The target is a HAD family phosphatase from Nitrososphaera sp.

Target sequence: MMIFDLHGTLVSFEIDYDRLRKELGANFNSDFTRIMESISKLGENDRKAAFAMLDDFELNSLDTLKIKDHARNVLEKARKKDYIICLVTLQGKKPTSEIMKRLEISNKFDYVVTRDDVVPRLEQISRCLKKFNVLGQDTLVIGDKAHDYHSASTLQCKAYLVRREGGIPFMSLGELQEII

Starting nanobody, numbered sequentially along the chain: QVQLVESGGGPVEAGGSLRLSCAASGRTSSIYIMAWFRQAPGKEREFLSVLKWSDGSTSIADSVKGRFTMSRDPAKITVYLQMNGLKPEDTAVYYCAADWGRLKLNPRLASVYQDWGQGTQVTVSS

A model of the two together, with the target as the first chain:
């Protein structure tokens, strides 16, 4: 099984995070320097309202949407090799669906877990393992942030980041295409 | 997760032989494959051989086929690289590597392996 993160791993687009933080701060009268951490402290109704604001910002940021180099080739090769392919993302369901539609990659994923399903990356990966009854030892996780690697390692998954981050295992998407 | 310690390197004359050892410790029950690589000065790591832990089967790089042989001792959780007919061009740091996942990855590529030994120097004089 392969599990991919979306933003920063398979795709890129520019979000005005400074404006998003200001609007969230104004709406909820609190500090949103760490957006997802601050949202987790909200009551349920306020959390839903914050997610709706994030959906709108994400959807309105897709003018700069690009698929990363080799990402299509990696997904195509993983499909040809009969990998189960999952997507985990902190993006909302609506923006995730729109991204996949625009890039014509909706049919590459057997399972998609968004922030609307569960927010902690550990729980997102755990849901993928449970969904297909697959062991962590049979699972490769590809992300771009330290929490991707640490969450995967906790679940006994093999993991790489597509960008360099400290001493964490690095692998470009071009190199990933070669090893699969 | 798995600690690897190479030994048996050193100086050797051309045409000579060396046997390298790599002892594994830690979470060794999860080992799927073990491999030997080498790195000459100014070059990238070169694949030499891989051993599948379940049955002891091996694959050897064409560049050293007929001269190098990989084997294991399951009781000691140790792999060996027997090197015969050594040449000056075999001068390198020799690395042991292990992979603990059961993934269908290309075992000839160094990037597959996340557990590495610190290496042992082999120097072949003419």
């Amino acid at each position: 099984m392969m599990i991919f993160d979306l933003h920063g791993t398979l795709v890129s687009f520019e979000i005005d995070y400074d404006r998003l933080r200001k609007e969230l701060g104004a709406n909820f009268n609190s500090d949103f320097t760490r957006i997802m951490e601050s949202i987790s402290k909200l009551g349920e109704n306020d959390r839903k309202a914050a997610f709706a604001m994030l959906d709108d910002f994400e959807l309105n940021s897709l003018d700069t949407l690009k698929i990363k180099d080799h990402a299509r080739n990696v997904l195509e090769k993983a499909r040809k090799k009969d990998y189960i392919i999952c997507l985990v993302t902190l993006q909302g369901k609506k923006p995730t669906s729109e991204i996949m539609k625009r890039l014509e990659i909706s049919n590459k994923f057997d399972y998609v877990v968004t922030r609307d399903d569960v927010v902690p990356r550990l729980e997102q990966i755990s849901r993928c393992l449970k969904k297909f009854n697959v062991l962590g030892q049979d699972t490769l996780v590809i992300g771009d942030k330290a929490h991707d690697y640490h969450s995967a390692s906790t679940l006994q998954c093999k993991a790489y980041l597509v960008r360099r981050e400290g001493g964490i295992p690095f692998m470009s998407l071009g190199e990933l295409q070669e090893i699969i | 997760q798995v600690q690897l310690v190479e030994s048996g390197g050193g100086p050797v004359e051309a045409g000579g032989s060396l046997r390298l050892s790599c002892a594994a410790s830690g979470r060794t029950s999860s080992i799927y494959i073990m491999a030997w690589f080498r790195q000459a000065p100014g070059k990238e790591r070169e694949f030499l051989s891989v051993l599948k832990w379940s049955d002891g089967s091996t694959s050897i790089a064409d560049s050293v086929k007929g001269r190098f042989t990989m084997s294991r001792d399951p009781a000691k959780i140790t792999v060996y690289l027997q090197m015969n007919g050594l040449k000056p061009e075999d001068t390198a740091v020799y690395y042991c590597a292990a992979d603990w996942g059961r993934l269908k990855l290309n075992p000839r590529l160094a990037s597959v392996y996340q557990d590495w030994g610190q290496g042992t120097q082999v120097t072949v004089s003419s």

All structures and binding outcomes described here come from computation, not experiment.

## Y113E

The replacement Y113E, in the binder's CDR3 loop, ranks far below the starting design. Y113 only grazes target Y160, and the variant cannot be placed reliably, so the contacts do not explain the loss. The tyrosine may support the loop's shape in a way glutamate cannot.

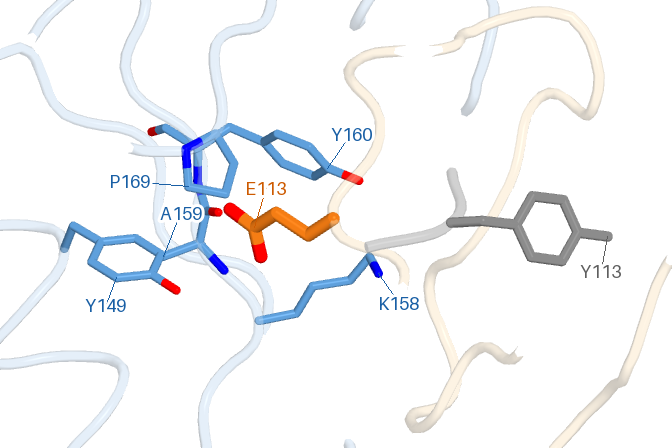
Y113E overlaid on the earlier pose near target K158, Y160 and P169, with the old side chain gray, the new one orange and target residues blue. These views use one predicted model apiece and draw its polar contacts as dashes; a bond that most other predictions lack is treated as absent in the text.

## L105V+L109I

The CDR3 pair L105V+L109I leaves the ranking about the same. Binder L105 rests against target K158, I179 and I180, whereas the shorter valine reaches only I179. I109 keeps the leucine's contacts with target E178 and I179. These aliphatic exchanges appear tolerated, but neither is kept.

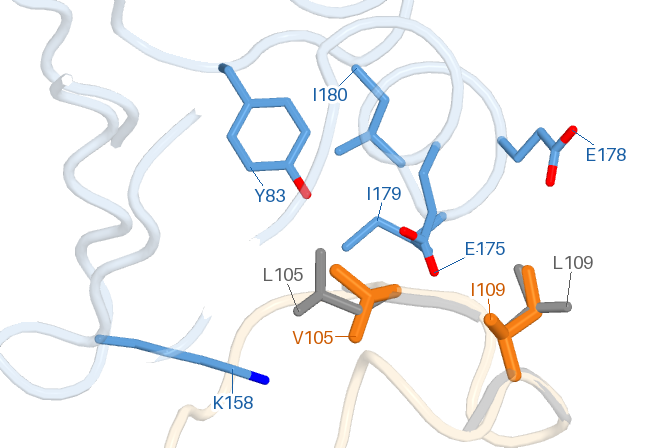
L105V+L109I beside target K158, E178, I179 and I180.

## S111I

With S111I, the modelled interaction gets weaker. In CDR3, S111 hydrogen-bonds to target E175 through its hydroxyl and to Y160 through its backbone. The variant has no dependable pose, but a nonpolar side chain would plausibly deprive the E175 carboxylate of a partner.

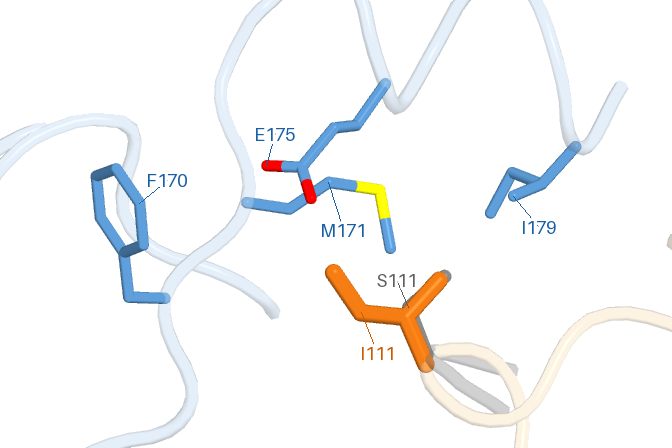
S111I near target F170, M171, E175 and I179.

## L103G+Y113F

L103G+Y113F is disfavored by the calculation. L103, in CDR3, lies against target D138, T139, L140 and K158. Glycine removes that side chain and adds flexibility, while Y113F deletes a hydroxyl. Lost packing is a reasonable explanation, although the pose is uncertain and the two effects cannot be separated.

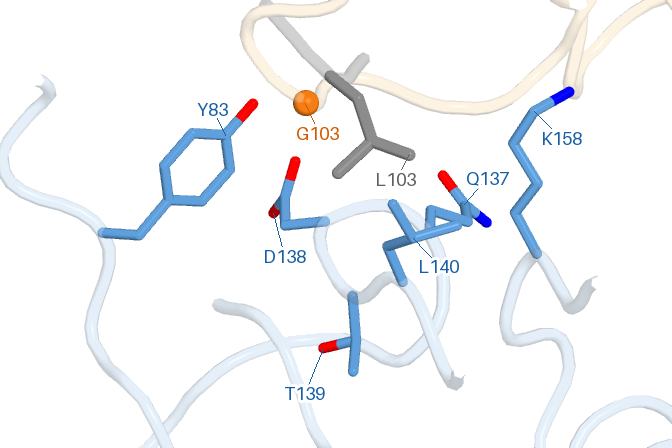
L103G among target D138, T139, L140 and K158.

## Q114F

Q114F ranks level with the starting design, which remains the current lead. Near the end of CDR3, Q114 contacts target K158, Y160 and P169 and hydrogen-bonds to the A159 backbone. Phenylalanine keeps the packing but cannot form that bond, suggesting a roughly even trade.

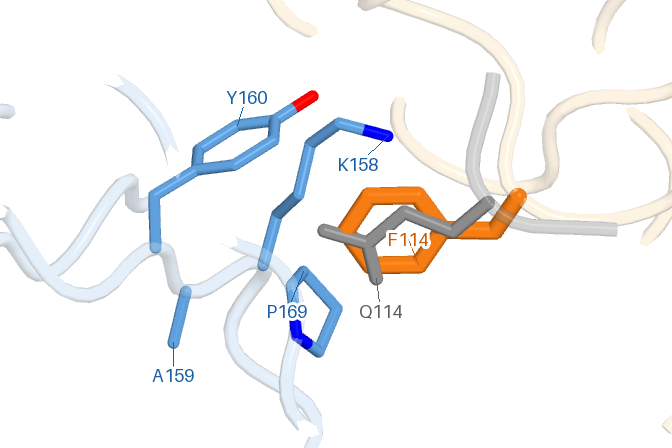
Q114F beside target K158, A159, Y160 and P169.

## R102G

R102G underperforms in silico. This CDR3 arginine forms a salt bridge with target D138, and its backbone hydrogen-bonds to that of Q137. Glycine removes the charge and may loosen the backbone pairing, though no reliable pose is available to confirm this.

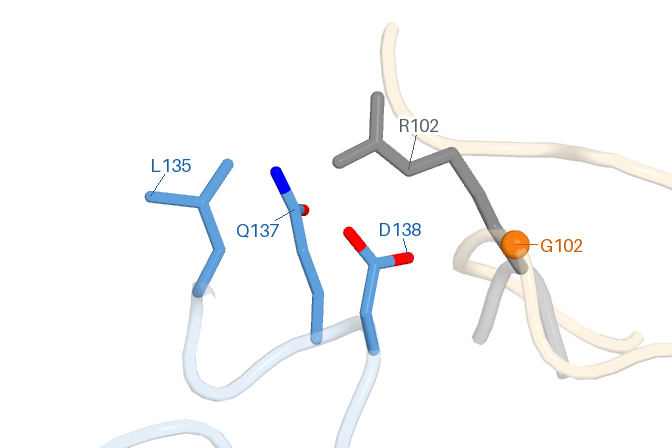
R102G near target L135, Q137 and D138.

## G101S+L109H

G101S+L109H is expected to be a much stronger binder and becomes the current lead. Where G101 of CDR3 only brushes target Q137, serine packs against K158. H109 retains the contact with target I179 but not E178. Elsewhere, binder Q114 loses its packing against target K158 and its bond to A159. Serine may help by filling space and stiffening the loop, but the gain cannot be assigned to either replacement alone.

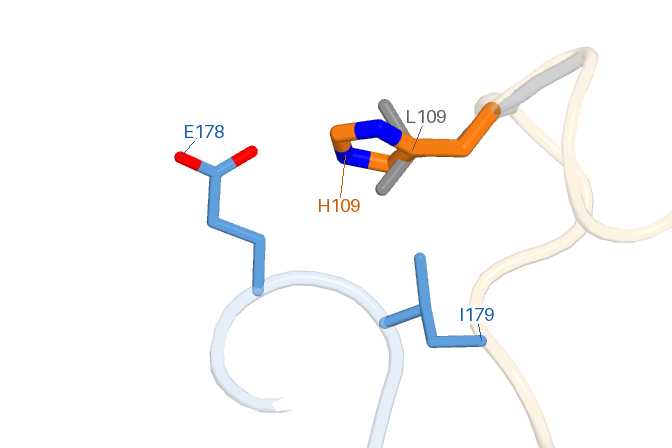
L109H beside target E178 and I179.

## S111R

Adding S111R makes little difference to the ranking, and it is not retained. Arginine preserves the backbone bond to target Y160, forms a salt bridge with E175 and hydrogen-bonds to the F170 backbone. It also approaches target R164, where repulsion between positive charges may offset these gains.

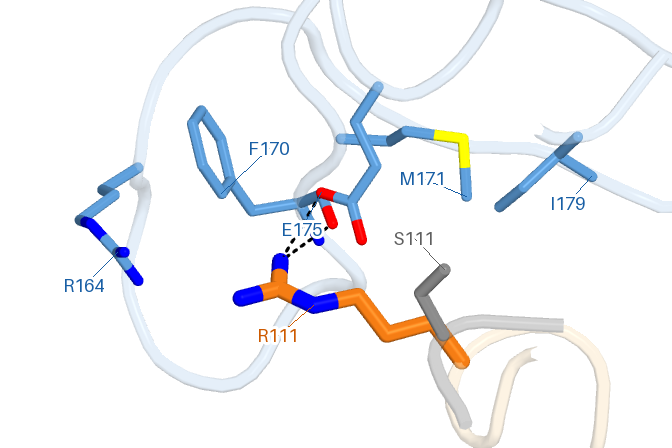
S111R among target R164, F170 and E175.

## Q114F on the G101S+L109H background

In this background, Q114F is strongly favored by the calculation and joins the current lead. Q114 now makes only marginal contact with target K158, A159, Y160 and P169, whereas phenylalanine packs against K158, Y160 and P169. An aromatic ring suits this surface of tyrosine, proline and lysine methylenes. The contrast with the earlier neutral result may arise because glutamine no longer has a hydrogen bond to give up.

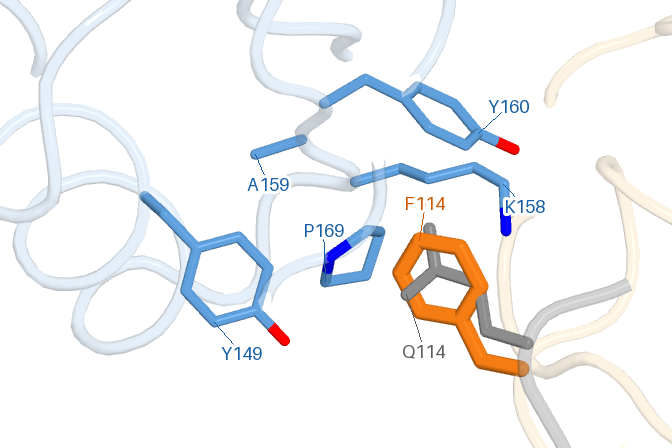
Q114F with target Y149, K158, Y160 and P169.

## S101T+R102K

S101T+R102K ranks far lower. In the current lead, S101 hydrogen-bonds to the backbone of target Q137, while the R102 side chain engages Q137 and forms the D138 salt bridge. The new residues keep only the packing of position 101 against target K158 and the backbone bond of position 102 to Q137. The lost polar contacts probably matter, and preserving the positive charge does not preserve them here.

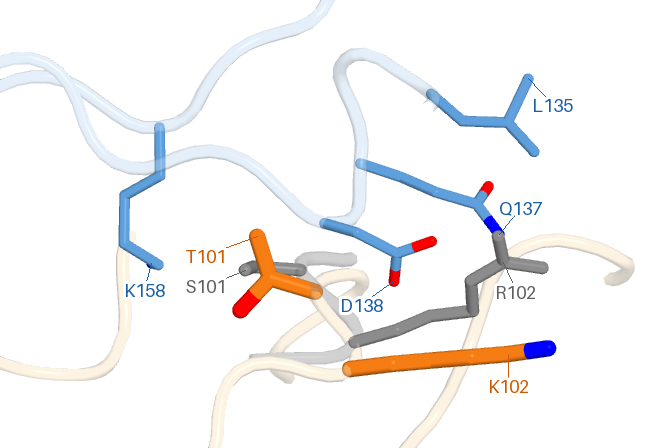
S101T+R102K near target Q137, D138 and K158.

## L103R+F114L

With L103R+F114L, the modelled interaction gets much weaker, and no convincing pose emerges. Arginine introduces a charge where leucine meets target L140 and K158, while F114L removes the ring lying against target Y160 and P169. Either replacement could contribute.

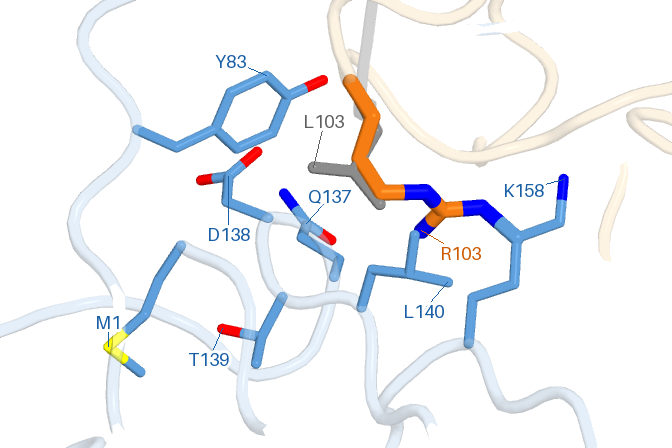
L103R near target Y83, D138, L140 and K158.

## L103R

L103R alone is strongly disfavored, again without a trustworthy pose, so it suffices for a large loss even with F114 intact. Although the leucine touches acidic target D138, its site also includes L140 and K158 and probably suits a hydrophobic group better than a positive charge.

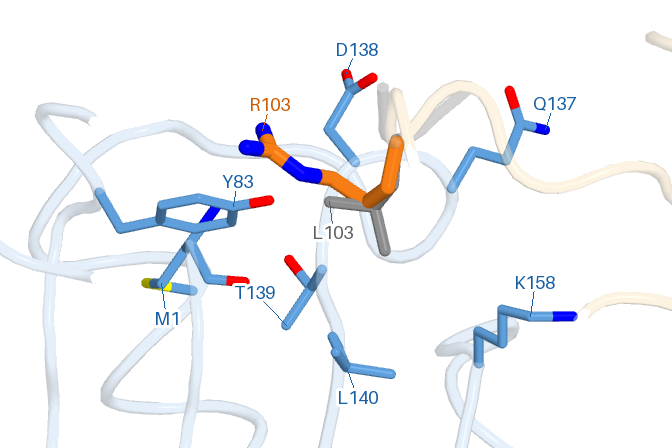
L103R with target M1, D138, T139, L140 and K158.

## S111T

S111T performs on a par with the current lead in silico and is not carried forward. Threonine keeps the bonds to target Y160 and E175 and adds packing against E175. Since threonine and arginine are tolerated while isoleucine is disfavored in the starting background, a polar partner for E175 seems more important than size or branching.

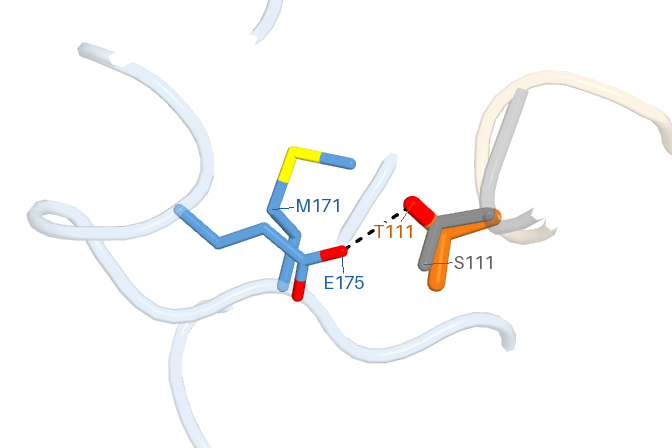
S111T beside target M171 and E175.

## D99H+S101L

D99H+S101L is expected to be a far weaker binder. D99, at the start of CDR3, forms a salt bridge with target K158, and S101 sits against K158 and Q137. Histidine removes the negative charge, and leucine swaps a hydroxyl for bulk. Both could disrupt this region, but the variant's placement is unresolved.

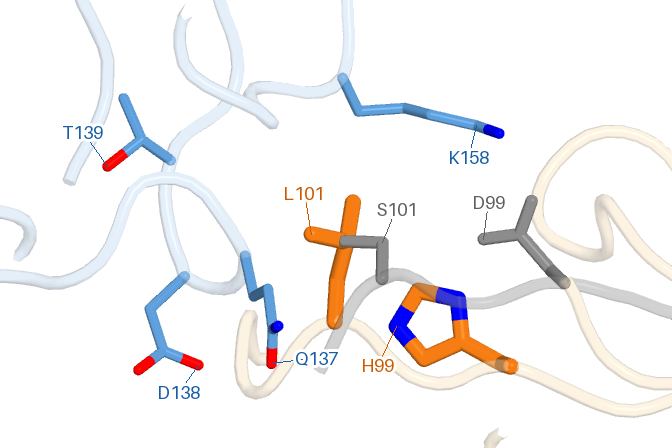
D99H+S101L near target Q137, D138 and K158.

## N106W

N106W, in the middle of CDR3, underperforms by a wide margin in silico. Tryptophan retains the asparagine's backbone bond and packing with target I179, and binder H109 even gains contact with target E175. The contacts therefore leave this result unexplained.

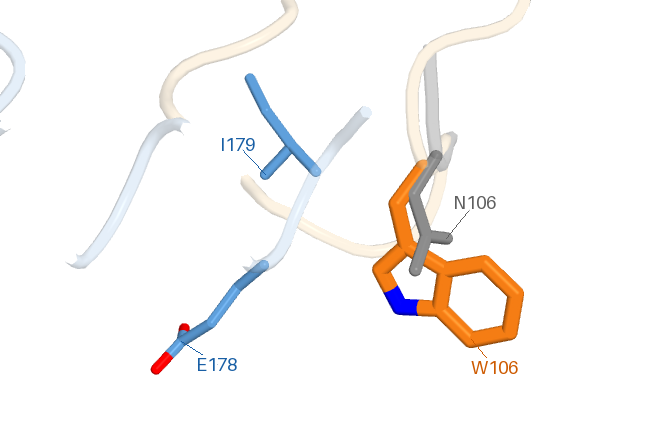
N106W beside target E178 and I179.

## L103F

L103F ranks higher and is incorporated into the current lead. Phenylalanine keeps the contacts with target D138, T139 and L140, gives up K158, and reaches M1, M2 and Y83. Its backbone also hydrogen-bonds to that of target Q137. The larger ring appears to fill more of a site whose methionine, tyrosine and leucine side chains suit an aromatic partner.

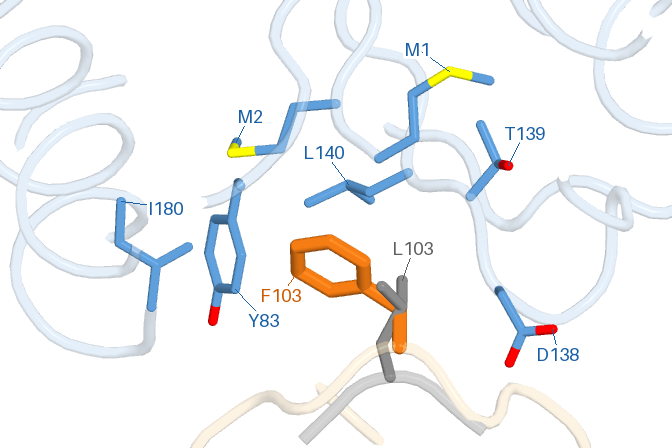
L103F among target M1, M2, Y83 and L140.

## F103Q+N106F

F103Q+N106F is heavily disfavored by the calculation and yields no well-defined complex. Glutamine substitutes a polar amide for the ring contacting target M1, M2, Y83 and L140, while N106F places a bulky aromatic beside target I179. The loss is consistent with both L103R and N106W, but the share of each replacement is unknown.

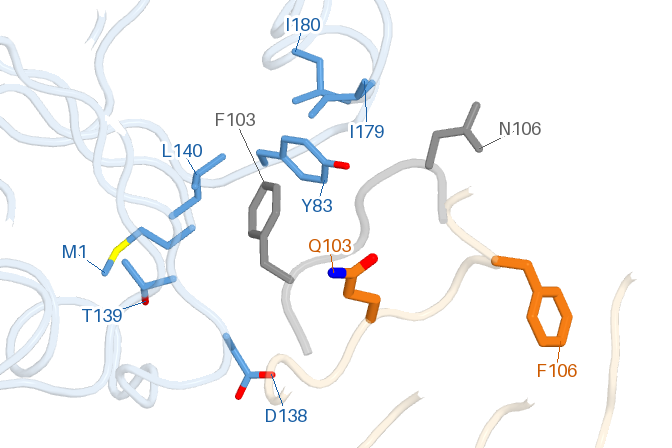
F103Q+N106F overlaid on the earlier pose near target M1, Y83, L140 and I179.

## Final design and target preferences

The best design carries G101S+L103F+L109H+Q114F. It ranks far above the starting nanobody, and its interface is predicted with confidence.

Final sequence: QVQLVESGGGPVEAGGSLRLSCAASGRTSSIYIMAWFRQAPGKEREFLSVLKWSDGSTSIADSVKGRFTMSRDPAKITVYLQMNGLKPEDTAVYYCAADWSRFKLNPRHASVYFDWGQGTQVTVSS

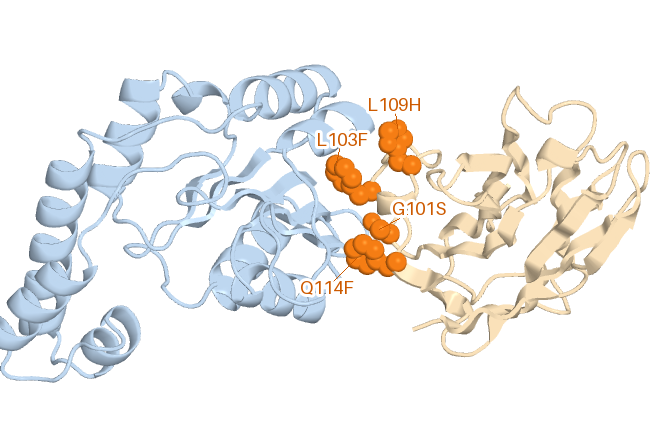
The final complex, with the target pale blue, the binder pale orange and the side chains of G101S+L103F+L109H+Q114F as orange spheres.

The predictions favor a CDR3 interface with aromatic packing at two binder positions: F103 against target M1, M2, Y83 and L140, and F114 against target K158, Y160 and P169. The benefit of F114 appears only once S101 and H109 are present, and those two are supported as a pair.

Around these rings, the preferred designs keep binder D99 paired with target K158, R102 paired with target D138, and a polar side chain at 111 for target E175. Binder W100 packs against target Q156 through K158, and V112 bonds to K158 through its backbone, though neither is varied. An aliphatic residue at 105 and asparagine at 106 cover target I179.

The calculations argue against arginine at 103, glycine at 102, isoleucine at 111, tryptophan at 106 and glutamate at 113. Evidence from paired replacements alone also discourages glycine or glutamine at 103, lysine at 102, histidine at 99, phenylalanine at 106, and threonine or leucine at 101.